# Nanobody substitutions at a helix and strand surface of TsaE

A glutamate near the middle of a target helix is the most distinctive residue of this site: it is acidic, it lies among hydrophobic neighbours, and several binder residues meet there. The target is the tRNA threonylcarbamoyladenosine biosynthesis protein TsaE from a Clostridiales bacterium, and the sequence shown may be only one domain of it. The binder is a nanobody, a single antibody domain that reaches its target mainly through three loops, CDR1, CDR2 and CDR3. Structures and binding outcomes alike are computed, not measured, and may be mistaken.

Target sequence: MEFIAKTREDTIEVAKEFATKLQGGDVVLLSGELGAGKTTFTKGIALALGVTEPVTSPTFTIIKEYQGKELSLYHMDMYRLSGDLTELGLEEYLGKKDGVCVIEWCAVEEIHARVFEISLAYCKEGRRIIIREEERA

Starting nanobody sequence: QVQLVESGGGLVQPRGSLRLSCAASGFTFSSSGMSWYRQAPGKEREMVSTILRSSDLTNYSDSVKGRFTISRDNAKNTVYLHMNSLKPEDTAVYYCNASIFRSTPWGQGTQVTVSS

This is the structural model for those sequences.
Amino acid sequence: MEFIAKTREDTIEVAKEFATKLQGGDVVLLSGELGAGKTTFTKGIALALGVTEPVTSPTFTIIKEYQGKELSLYHMDMYRLSGDLTELGLEEYLGKKDGVCVIEWCAVEEIHARVFEISLAYCKEGRRIIIREEERA
Amino acid sequence: QVQLVESGGGLVQPRGSLRLSCAASGFTFSSSGMSWYRQAPGKEREMVSTILRSSDLTNYSDSVKGRFTISRDNAKNTVYLHMNSLKPEDTAVYYCNASIFRSTPWGQGTQVTVSS
């Protein structure tokens, strides 16, 4: 599934549409260059889940937890990650049934859950957003 | 009660054109993305096109890209599928759907038949 987003509001709208497919335990991997809209996309997911708190980048905290209406949002950024995921306790969030995990800059190679990959890239008209479900082995 | 009523199907010759309509009621139409699906005999239902709340945000399957155009009229609670350059492979029952529903009821659909 592919969209061209011309504005930040378009990116949020695409993310809200995508979020209608999400279930507890799902993992969403965001990829794209810095400033391509990964955190904006996460804000759209948060809105769809009924998160009322301001959603901000977790770059310095590594993970932020938000309570939605029915599902929690676990927002991770692995860009500055320097250490074992086990020591940081991040593995316990992957596939957690009470929420959805959204990962910017994923550094984990194997995820044992239903995974969606979201690619955000610059293009002439704005941002190309590609959404695909990862095939399970 | 949510209702989605498809219309505008028919029998057409190859390279012909049709416009399908989907009248929606029972929910806030302007707040939902809308999609067209189709199901050929013996095949699974497949997505054809999606339009979000913003009419500029559209997606098309590769099989229809460049030939079909999705549009919406929020004042009439209606989504359209403009089908051009029709092929026999486009023969199917066409259904519309609203994205905001977790379990979407399907209407009767509208039959499109492209003669060979």

Residues are numbered sequentially along each chain. The glutamate is Glu13 of the target. Its helix also presents Asp10, Val14, Glu17, Phe18 and Lys21, while neighbouring strands contribute Met1, Glu2, Phe3, Ile4, Ala5 and Ile131. The site thus combines greasy patches with acidic side chains. In the starting model, CDR2 of the binder does most of the work: Leu52 and Leu57 cover hydrophobic parts of the site, Arg53 and Ser54 hydrogen-bond to Glu13 through their backbones, and the side chain of Asn59 hydrogen-bonds to the backbone of Glu2. In CDR3, Ser99 hydrogen-bonds to Glu17. This design is the first baseline.

1. The first candidate carries I100M and F101H, two neighbouring substitutions in CDR3. It is a much poorer predicted binder, and the baseline is retained. Neither Ile100 nor Phe101 holds a steady contact with the target beforehand, and with Met100 and His101 the model finds no trustworthy placement for the binder. The contacts therefore do not explain the loss, and the pair cannot show which substitution is responsible.

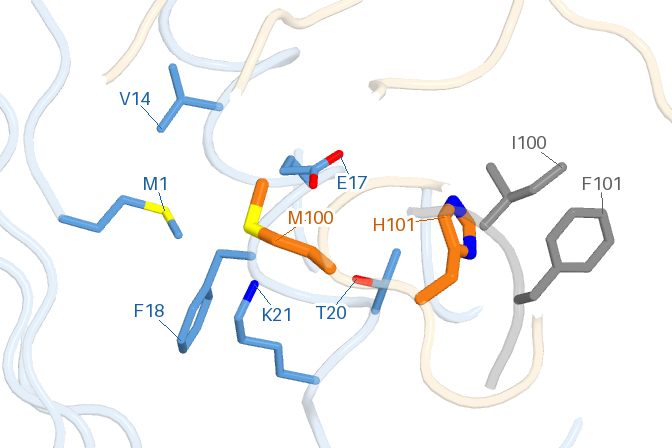
Close-up of I100M and F101H laid onto the earlier design's pose (old side chains gray, new ones orange, target residues blue), with target residues Met1, Val14, Glu17, Phe18, Thr20 and Lys21. In every panel, a dashed line is a polar contact in that particular model; a bond that most other predictions lack is treated as absent in the text.

2. The next candidate combines L57I and N59T in CDR2. Predicted binding is far weaker, so the baseline does not change. Leu57 lies against Asp10, Glu13 and Val14 of the target, while Asn59 touches Met1 and Phe3 and hydrogen-bonds to the backbone of Glu2. With Ile57 and Thr59, no dependable interface is modelled. Both new side chains differ in shape from the old ones, and threonine is also smaller than asparagine, which may disturb the fit; the separate contributions stay unresolved.

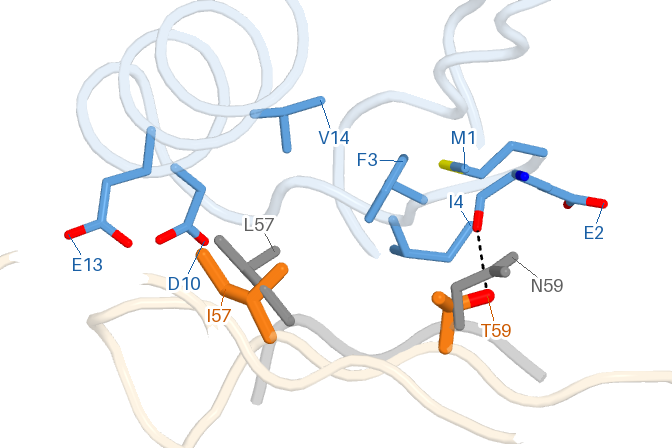
Close-up of L57I and N59T, with target residues Met1, Glu2, Phe3, Ile4, Asp10, Glu13 and Val14.

3. L52A in CDR2 and S99Y in CDR3 make up this candidate. The two together are predicted to impair binding severely, and the baseline stands. Leu52 packs against Phe3, Glu13, Val14 and Glu17 of the target, and Ser99 hydrogen-bonds to Glu17. Neither Ala52 nor Tyr99 appears in a reliable pose. Alanine offers much less hydrophobic surface than leucine, and tyrosine is far bulkier than serine, so either change could plausibly contribute.

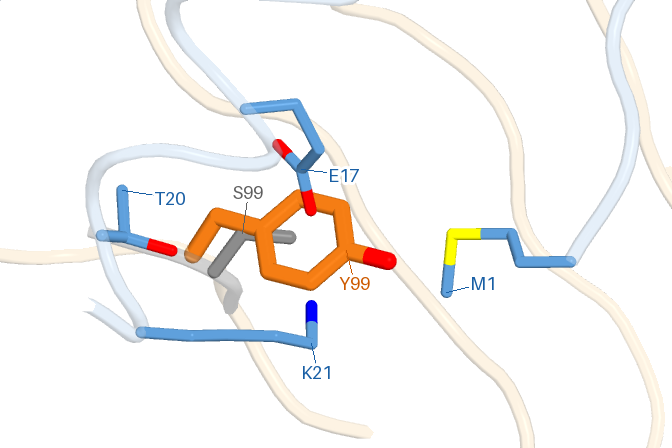
Close-up of S99Y laid onto the earlier design's pose, with target residues Met1, Glu17, Thr20 and Lys21.

4. F101H, in CDR3, is now tested alone. This candidate is less likely to bind, by the model, and is not carried forward. The drop is clear, though smaller than that of the pair containing the same substitution. Phe101 has no lasting contact with the target in the baseline, and His101 has none either. Histidine is more polar than phenylalanine, but the listed contacts give no direct reason for the result.

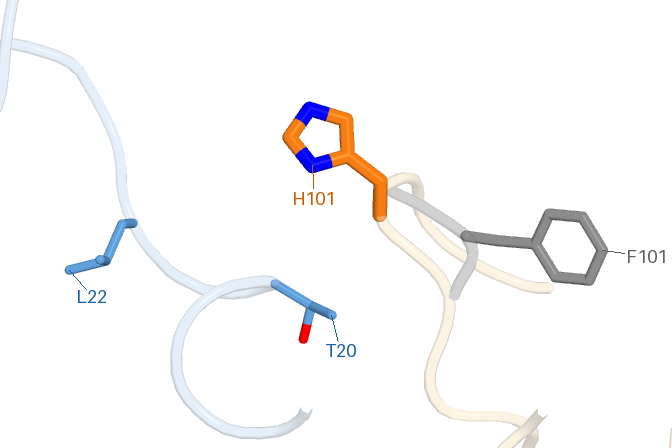
Close-up of F101H, with target residues Thr20 and Leu22.

5. L57P replaces a CDR2 leucine with proline. The modelled interaction gets much weaker, leaving the baseline in place. Leu57 rests on Asp10, Glu13 and Val14 of the target; for Pro57 the model offers no binding arrangement that can be trusted. Proline is smaller than leucine and has a rigid ring, so it probably cannot fill the same space.

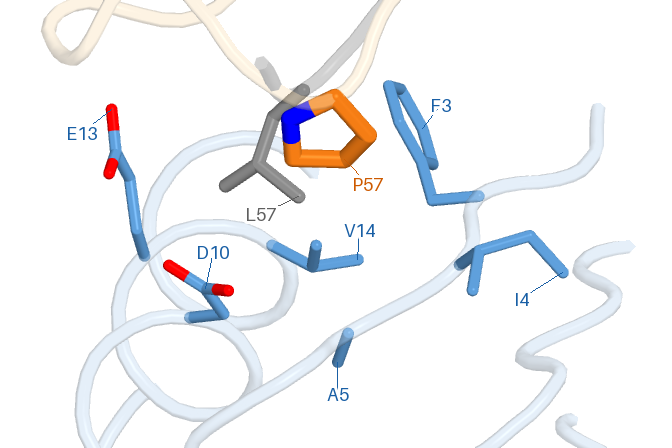
Close-up of L57P laid onto the earlier design's pose, with target residues Phe3, Ile4, Ala5, Asp10, Glu13 and Val14.

6. At the same CDR2 position, L57F introduces an aromatic ring. It is a far poorer predicted binder than the baseline, which is kept. The leucine's packing on Asp10, Glu13 and Val14 has no reliable counterpart with Phe57. Since phenylalanine is also hydrophobic, greasiness alone does not seem to be enough here; its larger, flat ring may simply not suit the space.

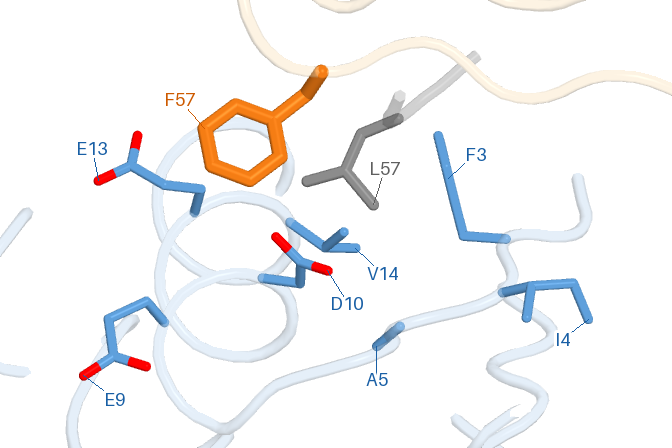
Close-up of L57F, with target residues Phe3, Ile4, Ala5, Glu9, Asp10, Glu13 and Val14.

7. D56G and L57M change two adjacent CDR2 residues. Binding is predicted to suffer heavily, and the candidate is set aside. Asp56 makes only marginal contact with Lys6 of the target, whereas Leu57 packs on Asp10, Glu13 and Val14. Neither Gly56 nor Met57 is placed with confidence. Glycine removes a negative charge near a lysine, and methionine is longer than leucine, but the pair does not separate these possible effects.

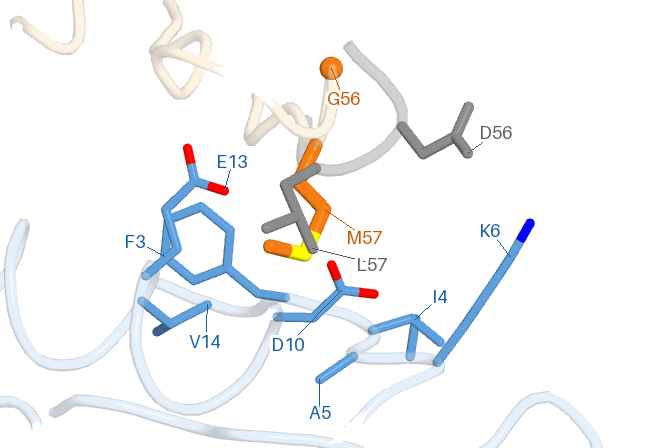
Close-up of L57M and D56G, with target residues Phe3, Ile4, Ala5, Lys6, Asp10, Glu13 and Val14.

8. L57S puts a small polar residue at this CDR2 position. Predicted binding is much weaker than for the baseline, which again remains. Leu57 contacts Asp10, Glu13 and Val14 of the target, and Ser57 yields no credible pose in which to replace those contacts. The likely reason is lost hydrophobic surface, as serine is both shorter and more polar.

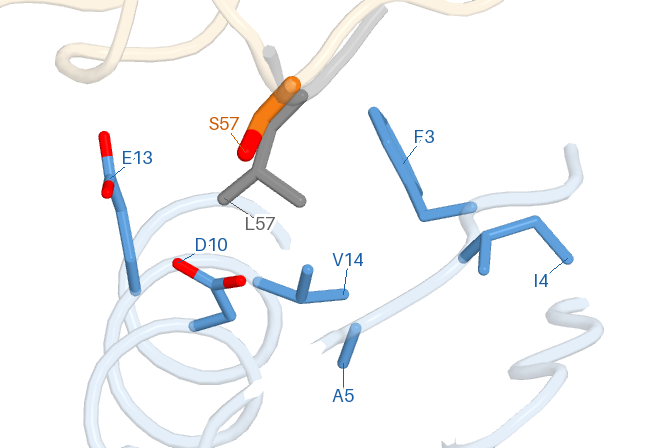
Close-up of L57S laid onto the earlier design's pose, with target residues Phe3, Ile4, Ala5, Asp10, Glu13 and Val14.

9. S99G and I100M together alter CDR3. The candidate is predicted to bind far more strongly, and it becomes the new baseline. Ser99 loses its hydrogen bond to Glu17 of the target, leaving Gly99 with only a slight contact there. Ile100, previously without a steady contact, gives way to Met100, which packs on Met1, Phe3, Glu17, Phe18 and Ile131 and hydrogen-bonds to Glu17 through its backbone. Phe101, itself unchanged, now packs on Phe18 and Lys21. Methionine's long hydrophobic side chain plausibly suits this greasy patch, but the gain belongs to the pair, not to either substitution alone.

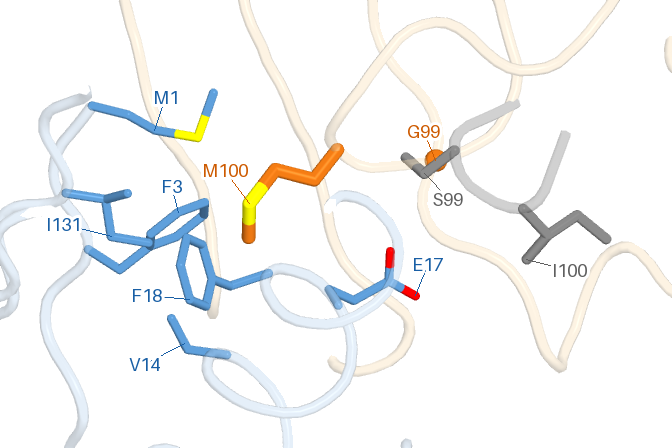
Close-up of I100M and S99G, with the old binder laid onto the new pose and target residues Met1, Phe3, Val14, Glu17, Phe18 and Ile131.

10. N59L, in CDR2, is measured against this new baseline. It is predicted to impair binding greatly and is not kept. Asn59 packs on Met1, Glu2 and Phe3 of the target while its side chain hydrogen-bonds to the backbone of Glu2. With Leu59, the model reaches no convincing interface. Leucine is of similar size but cannot form a side-chain hydrogen bond, so the missing polar contact is a reasonable suspect.

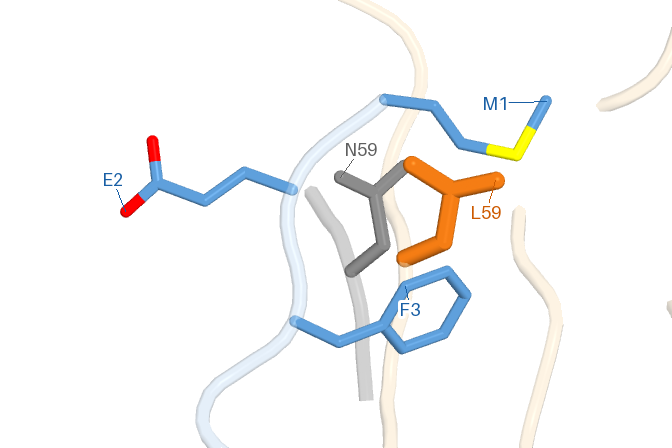
Close-up of N59L, with target residues Met1, Glu2 and Phe3.

11. S54Y enlarges a CDR2 side chain beside the central glutamate. The modelled interaction gets weaker, a plain but not drastic loss, and the baseline holds. Ser54 hydrogen-bonds to Glu13 of the target through both its backbone and its side chain; Tyr54 packs on Glu13 but makes neither bond. Nearby, Arg53 exchanges its backbone hydrogen bond to Glu13 for a salt bridge, and Leu52 no longer packs on that residue. Tyrosine's bulk may disturb this close arrangement, and the new salt bridge evidently does not compensate in the prediction.

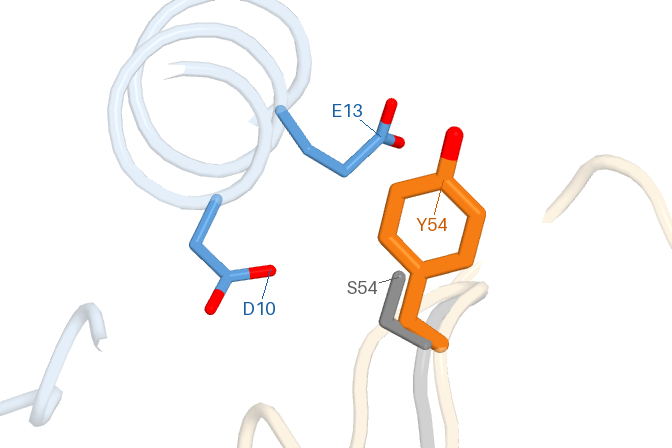
Close-up of S54Y, with target residues Asp10 and Glu13.

12. S32D in CDR1 is paired with F101P in CDR3. This candidate is far less likely to bind, by the model, so the baseline is unchanged. Ser32 has only a slight contact with Glu17 of the target, while Phe101 packs on Phe18 and Lys21. No reliable pose shows Asp32 or Pro101 at the interface. Aspartate would bring a negative charge towards an acidic residue, and proline lacks phenylalanine's aromatic ring; either could matter, and the pair leaves the question open.

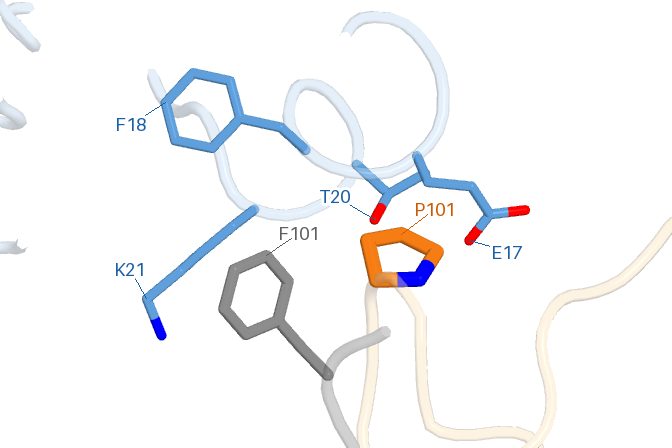
Close-up of F101P laid onto the earlier design's pose, with target residues Glu17, Phe18, Thr20 and Lys21.

13. R53K swaps one positively charged CDR2 residue for another. It is predicted to improve binding, by a clear margin, and becomes the baseline. Arg53 hydrogen-bonds to Glu13 of the target through its backbone, but its charge lies close to that of Lys16. Lys53 keeps the backbone bond and also packs on Glu13, with the close like-charge contact no longer seen. Easing that repulsion may help, although lysine is itself positively charged.

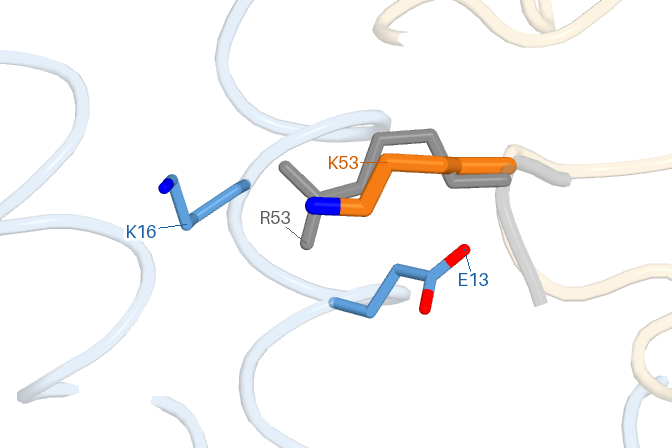
Close-up of R53K, with target residues Glu13 and Lys16.

14. M100S, in CDR3, is a single substitution in the updated baseline. The candidate is a far poorer predicted binder and is not adopted. Met100 packs on Met1, Phe3, Glu17, Phe18 and Ile131 of the target and hydrogen-bonds to Glu17 through its backbone; Ser100 keeps only a slight contact with Glu17. Other losses accompany the change: Gly33's backbone hydrogen bond to Glu17, Ser54's side-chain hydrogen bond to Glu13, and Phe101's packing on Phe18. Serine is too short and polar to replace methionine's hydrophobic surface, which probably accounts for much of the drop.

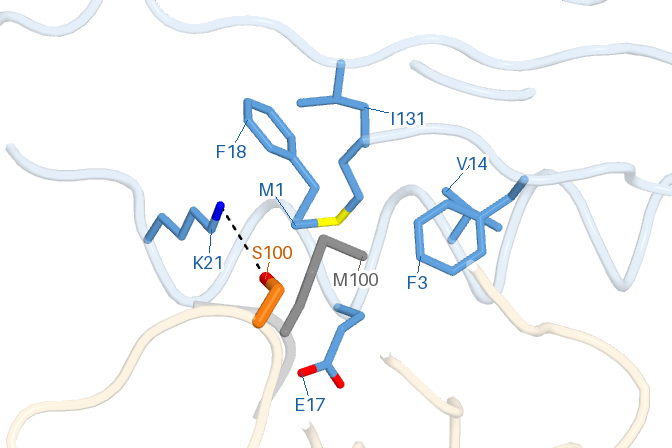
Close-up of M100S, with target residues Met1, Phe3, Val14, Glu17, Phe18, Lys21 and Ile131.

15. L52R places a long, charged side chain in CDR2. Predicted binding is much weaker, and the baseline is retained. Leu52 packs on Phe3, Glu13, Val14 and Glu17 of the target. In the new model the binder adopts a different pose, where Arg52 packs on Leu29 and Glu109, forms salt bridges with Glu109, Glu117 and Glu134, and hydrogen-bonds to the backbones of Cys106 and Val108. Arginine's positive charge suits those glutamates, but these contacts do not amount to a better predicted interface than the original one.

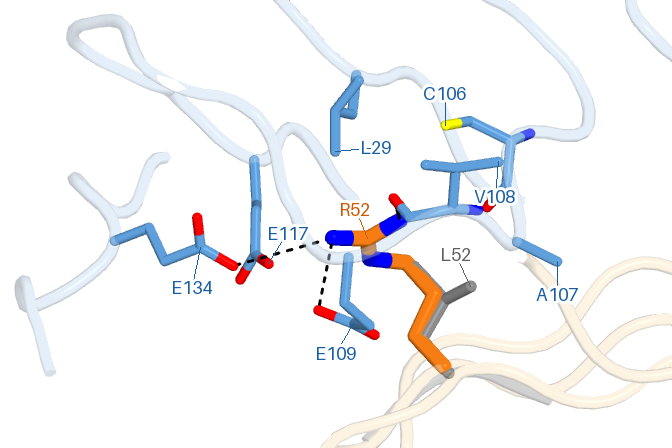
Close-up of L52R, with the old binder laid onto the new pose and target residues Leu29, Cys106, Ala107, Val108, Glu109, Glu117 and Glu134.

The best design overall is the R53K candidate, which also carries S99G and I100M. It is predicted to bind far more strongly than the starting nanobody, and its modelled interface is held with moderate confidence.

Final nanobody sequence: QVQLVESGGGLVQPRGSLRLSCAASGFTFSSSGMSWYRQAPGKEREMVSTILKSSDLTNYSDSVKGRFTISRDNAKNTVYLHMNSLKPEDTAVYYCNAGMFRSTPWGQGTQVTVSS

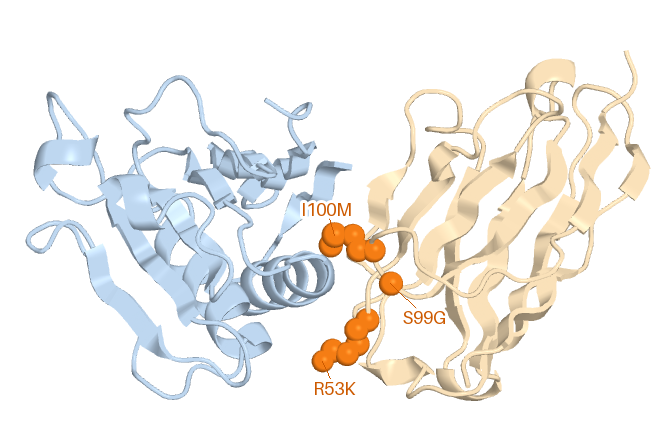
The whole final complex, with the target pale blue, the binder pale orange, and the side chains that differ from the start shown as orange spheres.

What this target wants, as far as the predictions go, is a hydrophobic binder surface with a few well-placed polar contacts. In CDR2, they favor leucine at position 52, against Phe3, Val14 and the neighbouring glutamates: arginine alone fares far worse, while alanine is tested only alongside another substitution. They also favor leucine at 57. Proline, phenylalanine and serine each fail there singly, and isoleucine and methionine do so only in pairs, so those two remain less certain. Asparagine at 59 appears valuable for combining packing with a side-chain hydrogen bond to Glu2's backbone; leucine loses out alone, and threonine only in a pair.

Around Glu13, the predictions favor lysine over arginine at 53 and small, polar serine over bulky tyrosine at 54. In CDR3, they favor methionine at 100, a long hydrophobic side chain for the patch formed by Met1, Phe3, Phe18 and Ile131. Serine is a poor substitute, but the advantage over isoleucine is seen only together with glycine at 99. That glycine is acceptable in the best design, though its own effect is unknown, as is that of tyrosine there. Phenylalanine at 101 is best kept: histidine alone is predicted to be worse, while the case against proline is confounded by a second substitution. The main things to avoid are polar or charged replacements for the hydrophobic contacts at 52, 57 and 100, and bulk beside Glu13 at 54.